Client: The target is a fimbrial-type adhesion domain-containing protein from Erwiniaceae: MKMNKFMLAAAMTFATVSLAHAEDATPGAAAGSQGSGQLSFSGSIVDAPCSIKSESTRQDINLGAISKALLAKADGHSTPAQVNIKLENCELAKDKNGVTITFSGAANDTDDSMLGLAGNASDAGIVFVDNKGQKIKLGEASQPTKLVGSDSTLSFSAYVQQTKATPSIVPGDFTAVANFQLAYQ

The starting design is a 70-residue minibinder: NEAQKKEIAALRKELEDAKKEKKPASEVAKGVIKIYPLFKKADPENKKEARKLLKEASAHQLKALEAESQ

The predicted pose of the binder on its target:
């Protein structure tokens, strides 16, 4: 009546060993059985003195609901929306501390200095202005901004502007895309 | 001029290949950036075709952005 305790202890040890040794699945069961996911990474390495913060490499700017009557007025334009491009980790040479921005995209049919609207037939386009109120014509470099320190923000505004003195303004949604390129000087 | 016609044709092929290969919006954007200076400096005989190409490339960039935003 005594060696049954050793049999029970061996059985418990065998069950423990079997659990510990039998399974690639025990120390993680099935791959992903307690939660799994996928990470996909993308980006670019650029030959430039500054990095562009990831939040500034693609931005969706909501220009809001713009009154037809507002755009139809003399010199009618929407309220400017601010656009910020955040630069970080700048390593600037003493004589190369200026930056310009150039915007590109589909030009307005009436005024090539403006970004054209897609999906809307209004006599209107998007205008970019710098932080001094100077217009930045599509395809032309801005006035230089001098960068100080390792982190800087380039600030601009965008708004919808009529393209004709007596504009045809059609209610409806529009979209547009602009690309920007920085040049350091 | 003939150099501009060749450049327009090359960039149009690049756009068609990007559509076929379903390239991301960031790659389509590189094409738009190349087309824009060509449009600005195009001779009168080429300006209309360069504008058409620029509009088509920008429209495809928008379509690609919308598909990626879901």
């Amino acid at each position: 009546m005594k060696m049954n305790k050793f049999m029970l202890a061996a059985a418990m040890t065998f069950a423990t060993v079997s659990l510990a040794h039998a399974e690639d699945a025990t120390p993680g069961a099935a791959a992903g059985s307690q939660g799994s996911g996928q990470l996909s990474f993308s980006g670019s390495i650029v030959d430039a003195p500054c990095s562009i913060k990831s939040e500034s490499t693609r931005q969706d700017i909501n220009l809001g609901a713009i009154s037809k009557a507002l755009l139809a007025k003399a010199d009618g334009h929407s309220t400017p929306a601010q656009v910020n491009i955040k630069l970080e980790n700048c390593e600037l040479a003493k004589d190369k501390n200026g930056v310009t921005i150039t915007f590109s995209g589909a030009a307005n049919d009436t005024d090539d200095s403006m970004l054209g609207l897609a999906g809307n037939a209004s006599d209107a386009g998007i205008v970019f202005v710098d932080n001094k109120g100077q217009k930045i014509k599509l395809g032309e470099a801005s006035q230089p901004t001098k960068l100080v320190g390792s982190d800087s923000t380039l600030s601009f505004s965008a708004y919808v502007q009529q393209t004709k003195a007596t504009p045809s303004i059609v209610p409806g949604d529009f979209t547009a895309v602009a690309n920007f390129q920085l040049a350091y000087q | 001029n003939e150099a501009q016609k060749k450049e327009i044709a090359a960039l149009r092929k690049e756009l068609e290949d990007a559509k076929k290969e379903k390239k991301p919006a960031s790659e389509v954007a590189k094409g738009v950036i190349k087309i824009y200076p060509l449009f600005k400096k195009a001779d009168p005989e080429n300006k209309k075709e360069a504008r058409k190409l620029l509009k088509e490339a920008s429209a495809h960039q928008l379509k690609a952005l919308e598909a990626e935003s879901q």

How does it sit?

Consultant: Every structure and binding outcome here is computed, not measured. The binder's second helix lays I33, Y36 and F39 across target strands and loops. Along its third helix, R51 and K55 meet an acidic loop, L54, Q61 and L62 cover small side chains, and L65, E68 and S69 reach target R58.

Client: The first round is F39->I/L65->H. F39 rests on target A107 and D112, L65 on target R58 and V177. Should it keep, gain or lose binding?

Consultant: Likely to lose a great deal, with no reliable placement. Either replacement could spoil nonpolar packing. The starting design remains the parent, the best so far.

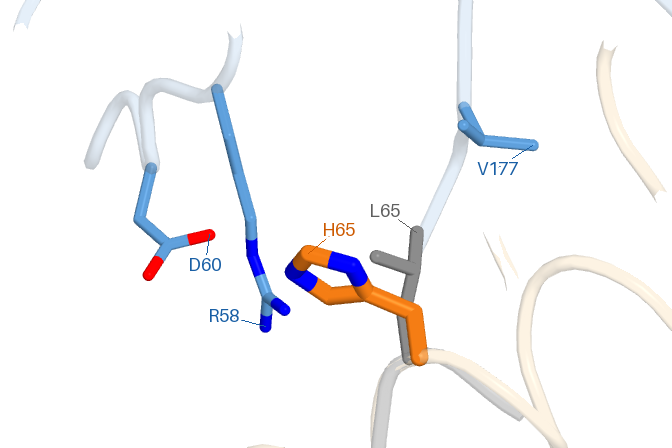
L65->H overlaid on the parent's pose near target R58, D60 and V177, with the old side chain gray, the new orange and the target blue. These views use one predicted model apiece and draw its polar contacts as dashes; a bond that most other predictions lack is treated as absent in the text.

Client: Say whether Y36->N/S58->F hurts or helps. Y36 touches target S104, L138 and G139; binder S58 grazes target A106 and V177.

Consultant: It is predicted to hurt badly, leaving no convincing complex. Losing one ring or crowding in another could be responsible.

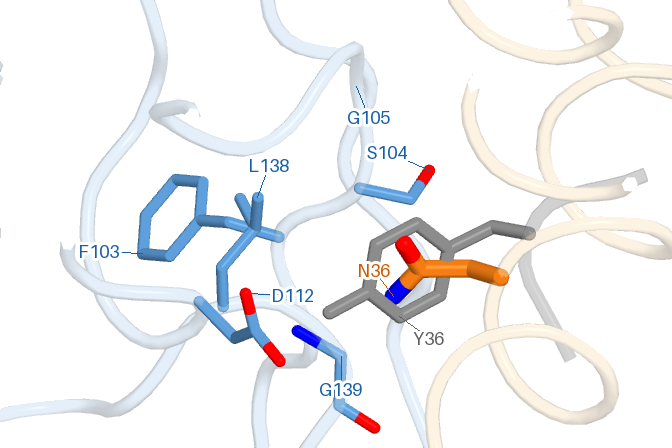
Y36->N near target S104, L138 and G139.

Client: Your verdict on L62->N, where leucine lies against target A176 and V177?

Consultant: A large predicted hindrance, without a dependable pose. Short, polar asparagine probably covers this nonpolar patch poorly.

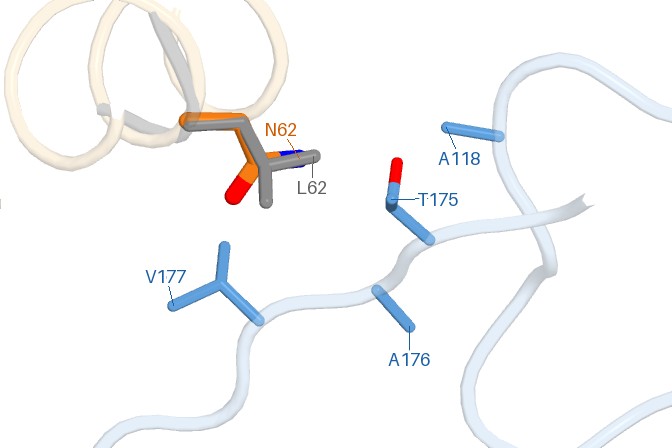
L62->N overlaid on the parent's pose near target A176 and V177.

Client: I33 leans on target N179 and Q181. Is I33->S expected to keep, gain or lose binding?

Consultant: Likely to lose binding. Serine hydrogen-bonds to target Q181, which apparently cannot repay isoleucine's broader contact with the strand.

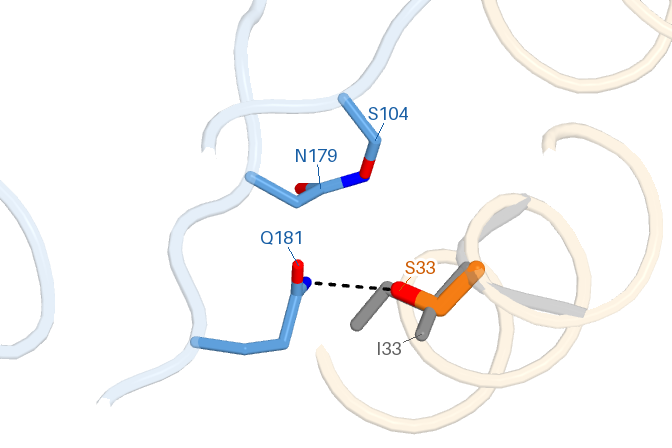
I33->S near target N179 and Q181.

Client: R51 forms salt bridges with target D109 and D112 and hydrogen-bonds to the target's N108 backbone. Does R51->S hurt or help?

Consultant: It hurts, by prediction. Serine makes no lasting contact, presumably lacking the reach and charge for this acidic loop.

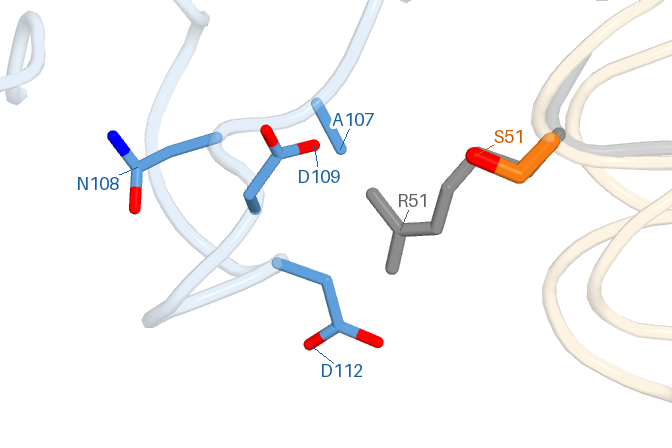
R51->S near target N108, D109 and D112.

Client: Is F39->G, removing the ring over target A107 and D112, a help, a hindrance or neither?

Consultant: A severe computed hindrance, with no trustworthy placement. Glycine probably leaves a gap and may loosen the helix.

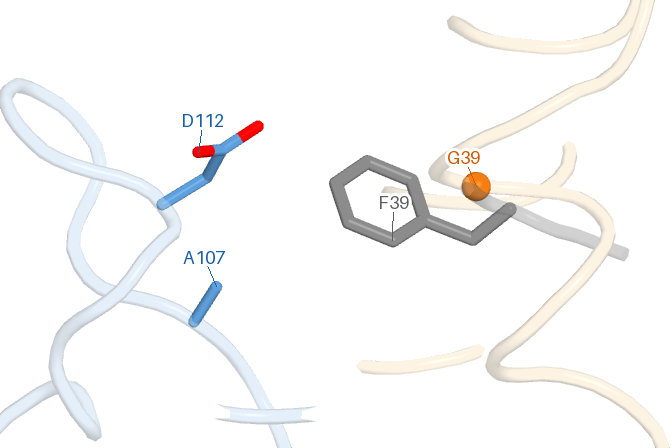
F39->G near target A107 and D112.

Client: R51->Y/E68->W changes the acidic loop's arginine partner and the glutamate paired with target R58. What is expected?

Consultant: Likely to lose binding heavily. No clear pose emerges. Removing salt bridges at both ends of the helix is a plausible cause, though neither replacement can be singled out.

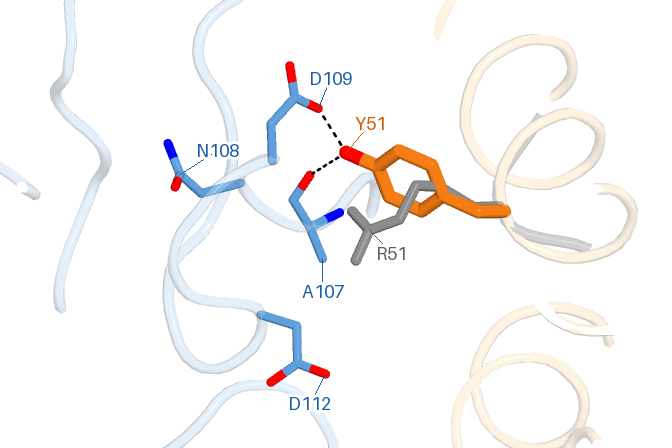
R51->Y near target N108, D109 and D112.

Client: Back at the ring on target A107 and D112, does F39->M hurt or help?

Consultant: It is expected to hurt. Methionine only brushes those residues, and binder R51 loses its bridge to target D109, although Y36 gains a bond to the target's D112 backbone. A flat ring seems to fill this spot better than a flexible chain.

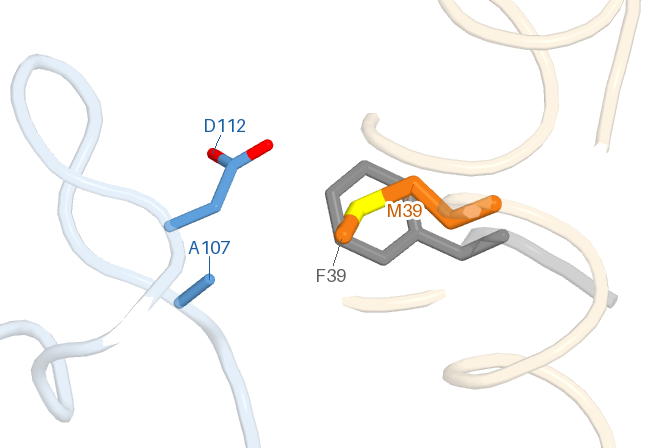
F39->M near target A107 and D112.

Client: Your verdict on R51->K/S58->E? The arginine grips the acidic loop, while the serine skims target A106 and V177.

Consultant: A major predicted hindrance, with no settled arrangement. Lysine keeps the charge but offers different hydrogen-bond geometry, and glutamate may bury a charge against nonpolar residues. Either could matter.

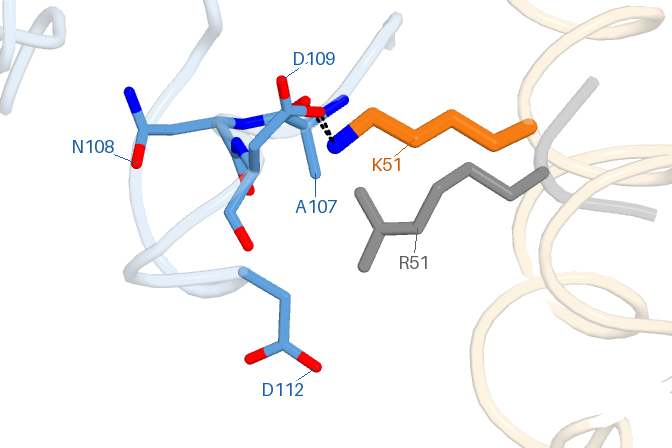
R51->K near target N108, D109 and D112.

Client: Would L62->H, at the leucine on target A176 and V177, keep, gain or lose binding?

Consultant: Likely to keep it, and the parent stays. Histidine lies against target T175 and V177, while binder R51 adds a bond to the target's A107 backbone. The ring probably supplies packing surface that asparagine lacks, so some polarity is tolerable.

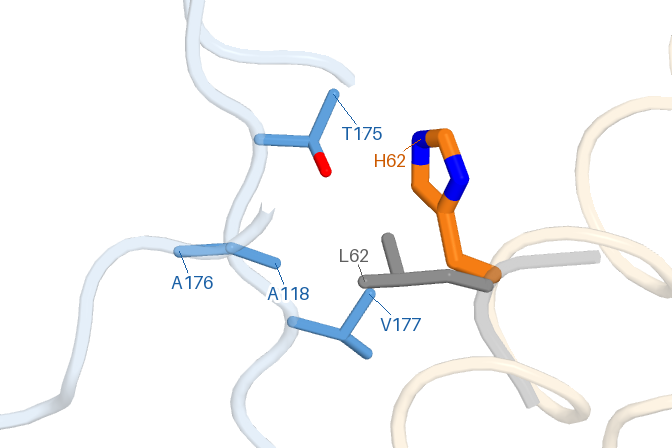
L62->H near target T175, A176 and V177.

Client: Say whether R51->Y/Q61->S hurts or helps. R51 holds the acidic loop; Q61 touches target V177 and hydrogen-bonds to target N179.

Consultant: It hurts greatly in the prediction, giving no credible pose. Both rounds containing R51->Y fare badly, but neither isolates it, and serine may fall short of glutamine's partners.

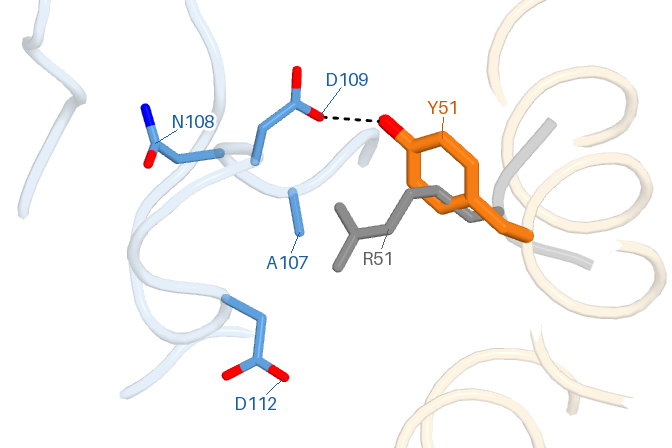
R51->Y near target A107, D109 and D112.

Client: L54 sits on target G105 and A106. Is L54->H a help or a hindrance?

Consultant: A large modelled hindrance, with the placement uncertain. These tiny residues let the binder approach closely, which may leave little room for a rigid, polar ring.

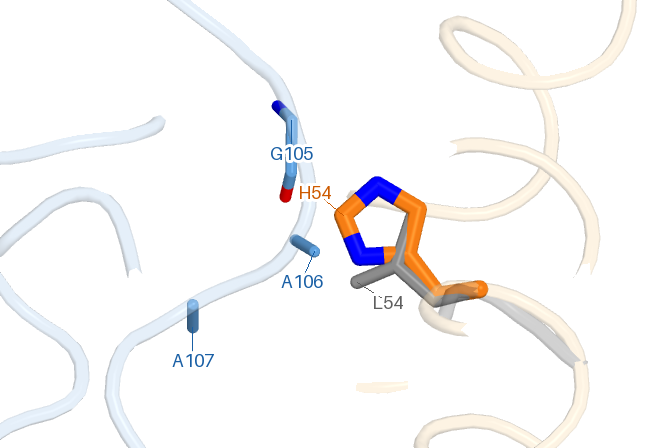
L54->H overlaid on the parent's pose near target G105 and A106.

Client: What about Y36->N alone? Tyrosine covers target S104, L138 and G139, hydrogen-bonding to the L138 backbone.

Consultant: Likely to keep binding, leaving the parent unchanged. Asparagine touches target S104 and G139 and bonds to the latter's backbone. Binder K40 takes over the L138 bond and meets target G139 and E140, perhaps compensating, though R51 loses target D109. This points to S58->F, alone or in combination, as the earlier pair's problem.

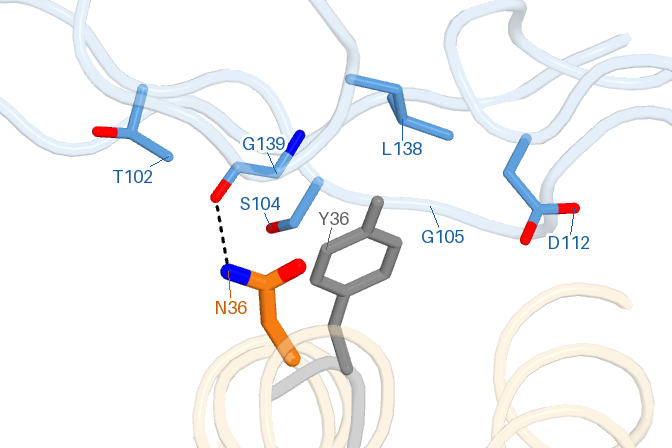
Y36->N near target S104, L138 and G139.

Client: K55 forms a salt bridge with target D109. Does K55->P hurt or help?

Consultant: It is predicted to hurt severely, with no reliable complex. Proline removes the charge and probably distorts the helix, so the bridge's own worth is unclear.

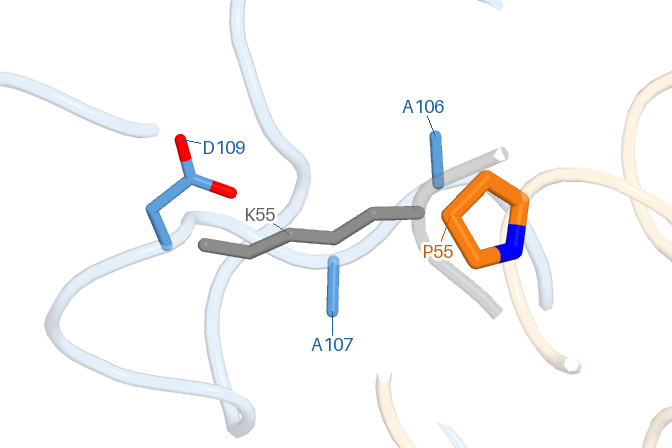
K55->P near target A106, A107 and D109.

Client: Your verdict on A29->G, where alanine scarcely reaches target N179?

Consultant: A predicted help, and this becomes the parent. Glycine also just brushes N179, while binder Y36 gains a hydrogen bond to the target's D112 backbone. The helix may settle differently, but the local contacts do not explain the gain.

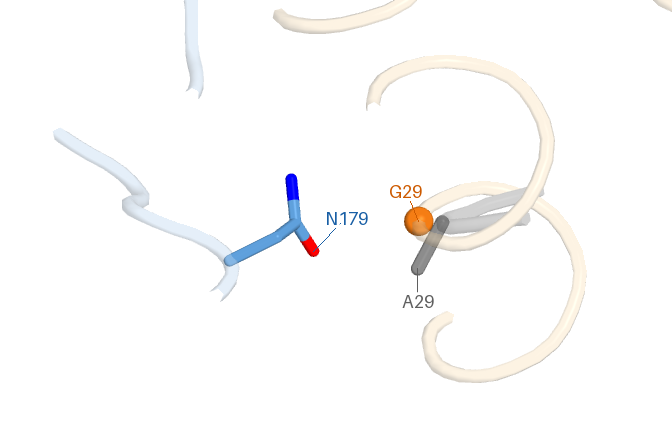
A29->G near target N179.

Client: Should Y36->F/L65->I keep, gain or lose binding? Y36 now bonds to the target backbone at D112 and L138. L65 touches target R58 and V177, with a backbone hydrogen bond to R58.

Consultant: Likely to gain binding, so both carry forward. F36 still covers target S104, L138 and G139, without the hydrogen bonds. I65 touches only target V177, and binder S69 loses its bond to target R58. Nonpolar fit may outweigh these bonds, but the credit cannot be divided.

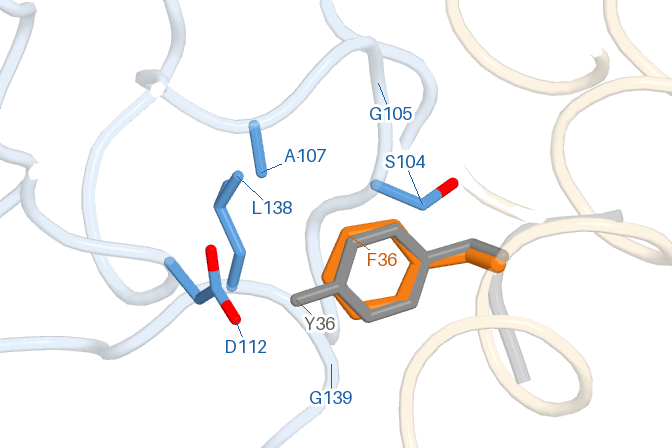
Y36->F near target S104, D112, L138 and G139.

Client: Does V32->Q/L54->I hurt or help? V32 rests on target G105, L54 on target G105 and A106.

Consultant: It hurts predicted binding, so the parent stands. Q32 touches target S104 and G105, hydrogen-bonding to S104, and I54 keeps leucine's partners. Binder F36 gains target G105, but S58 leaves target A106 and I65 trades target V177 for R58. The pair may shift the third helix off its nonpolar footing.

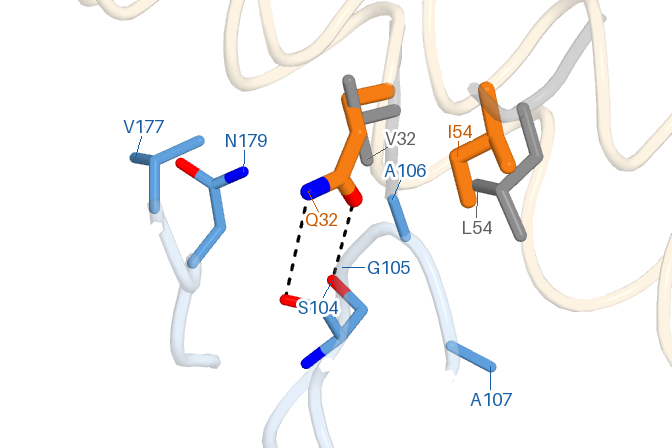
V32->Q/L54->I near target S104, G105 and A106.

Client: And your verdict on F36->M, replacing the ring on target S104, L138 and G139?

Consultant: A computed help, giving a new parent. Methionine keeps those partners. Binder V32 gains target S104, and K40 reaches target G139 and the L138 backbone, though R51 loses its bridge to target D109. A slimmer chain may admit K40, as asparagine does, while preserving more packing.

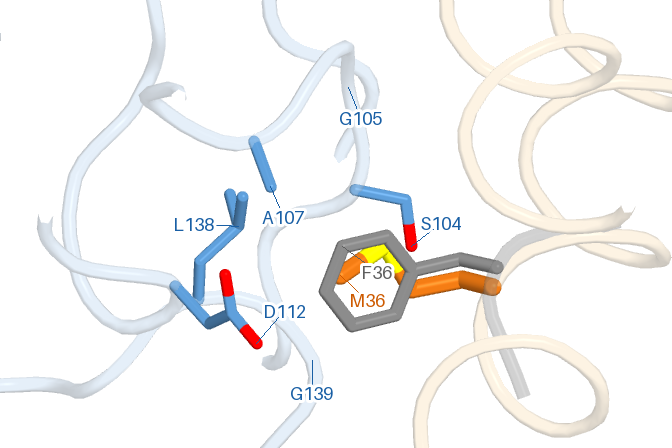
F36->M near target S104, L138 and G139.

Client: Which design comes out best overall?

Consultant: The one carrying A29->G/Y36->M/L65->I, predicted to bind far better than the start, with a confidently modelled interface: NEAQKKEIAALRKELEDAKKEKKPASEVGKGVIKIMPLFKKADPENKKEARKLLKEASAHQLKAIEAESQ

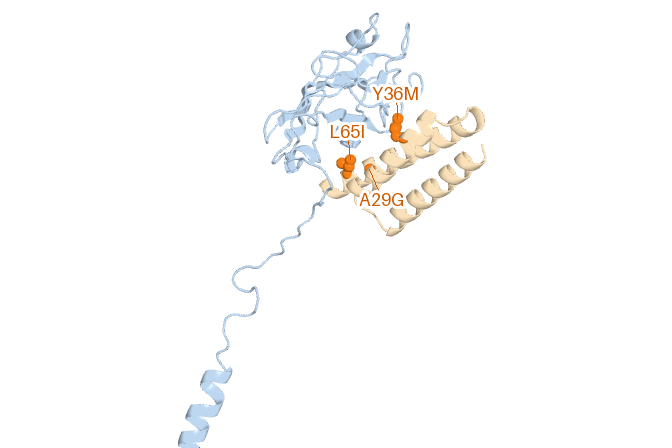
The final complex, with the target pale blue, the binder pale orange and side chains differing from the start as orange spheres.

Client: What does this target want from a binder?

Consultant: The predictions favor close packing flanked by complementary charges. On the second helix, that means isoleucine at 33 against target N179 and Q181, phenylalanine at 39 over target A107 and D112, and glycine at 29. Position 36 needs no ring: methionine does best, with K40 alongside reaching target L138 and E140.

On the third helix, they favor R51 and K55 facing the acidic loop, leucine at 54 on target G105 and A106, and a sizeable side chain, leucine or histidine, at 62. The best design also has Q61 bonding to target N179, I65 on target V177 and E68 paired with target R58, though none is tested alone.

They discourage shrinking 33, 39, 51 or 62, histidine at 54 and proline at 55. Bulk or charge at binder position 58 also looks risky, on the evidence of paired replacements only.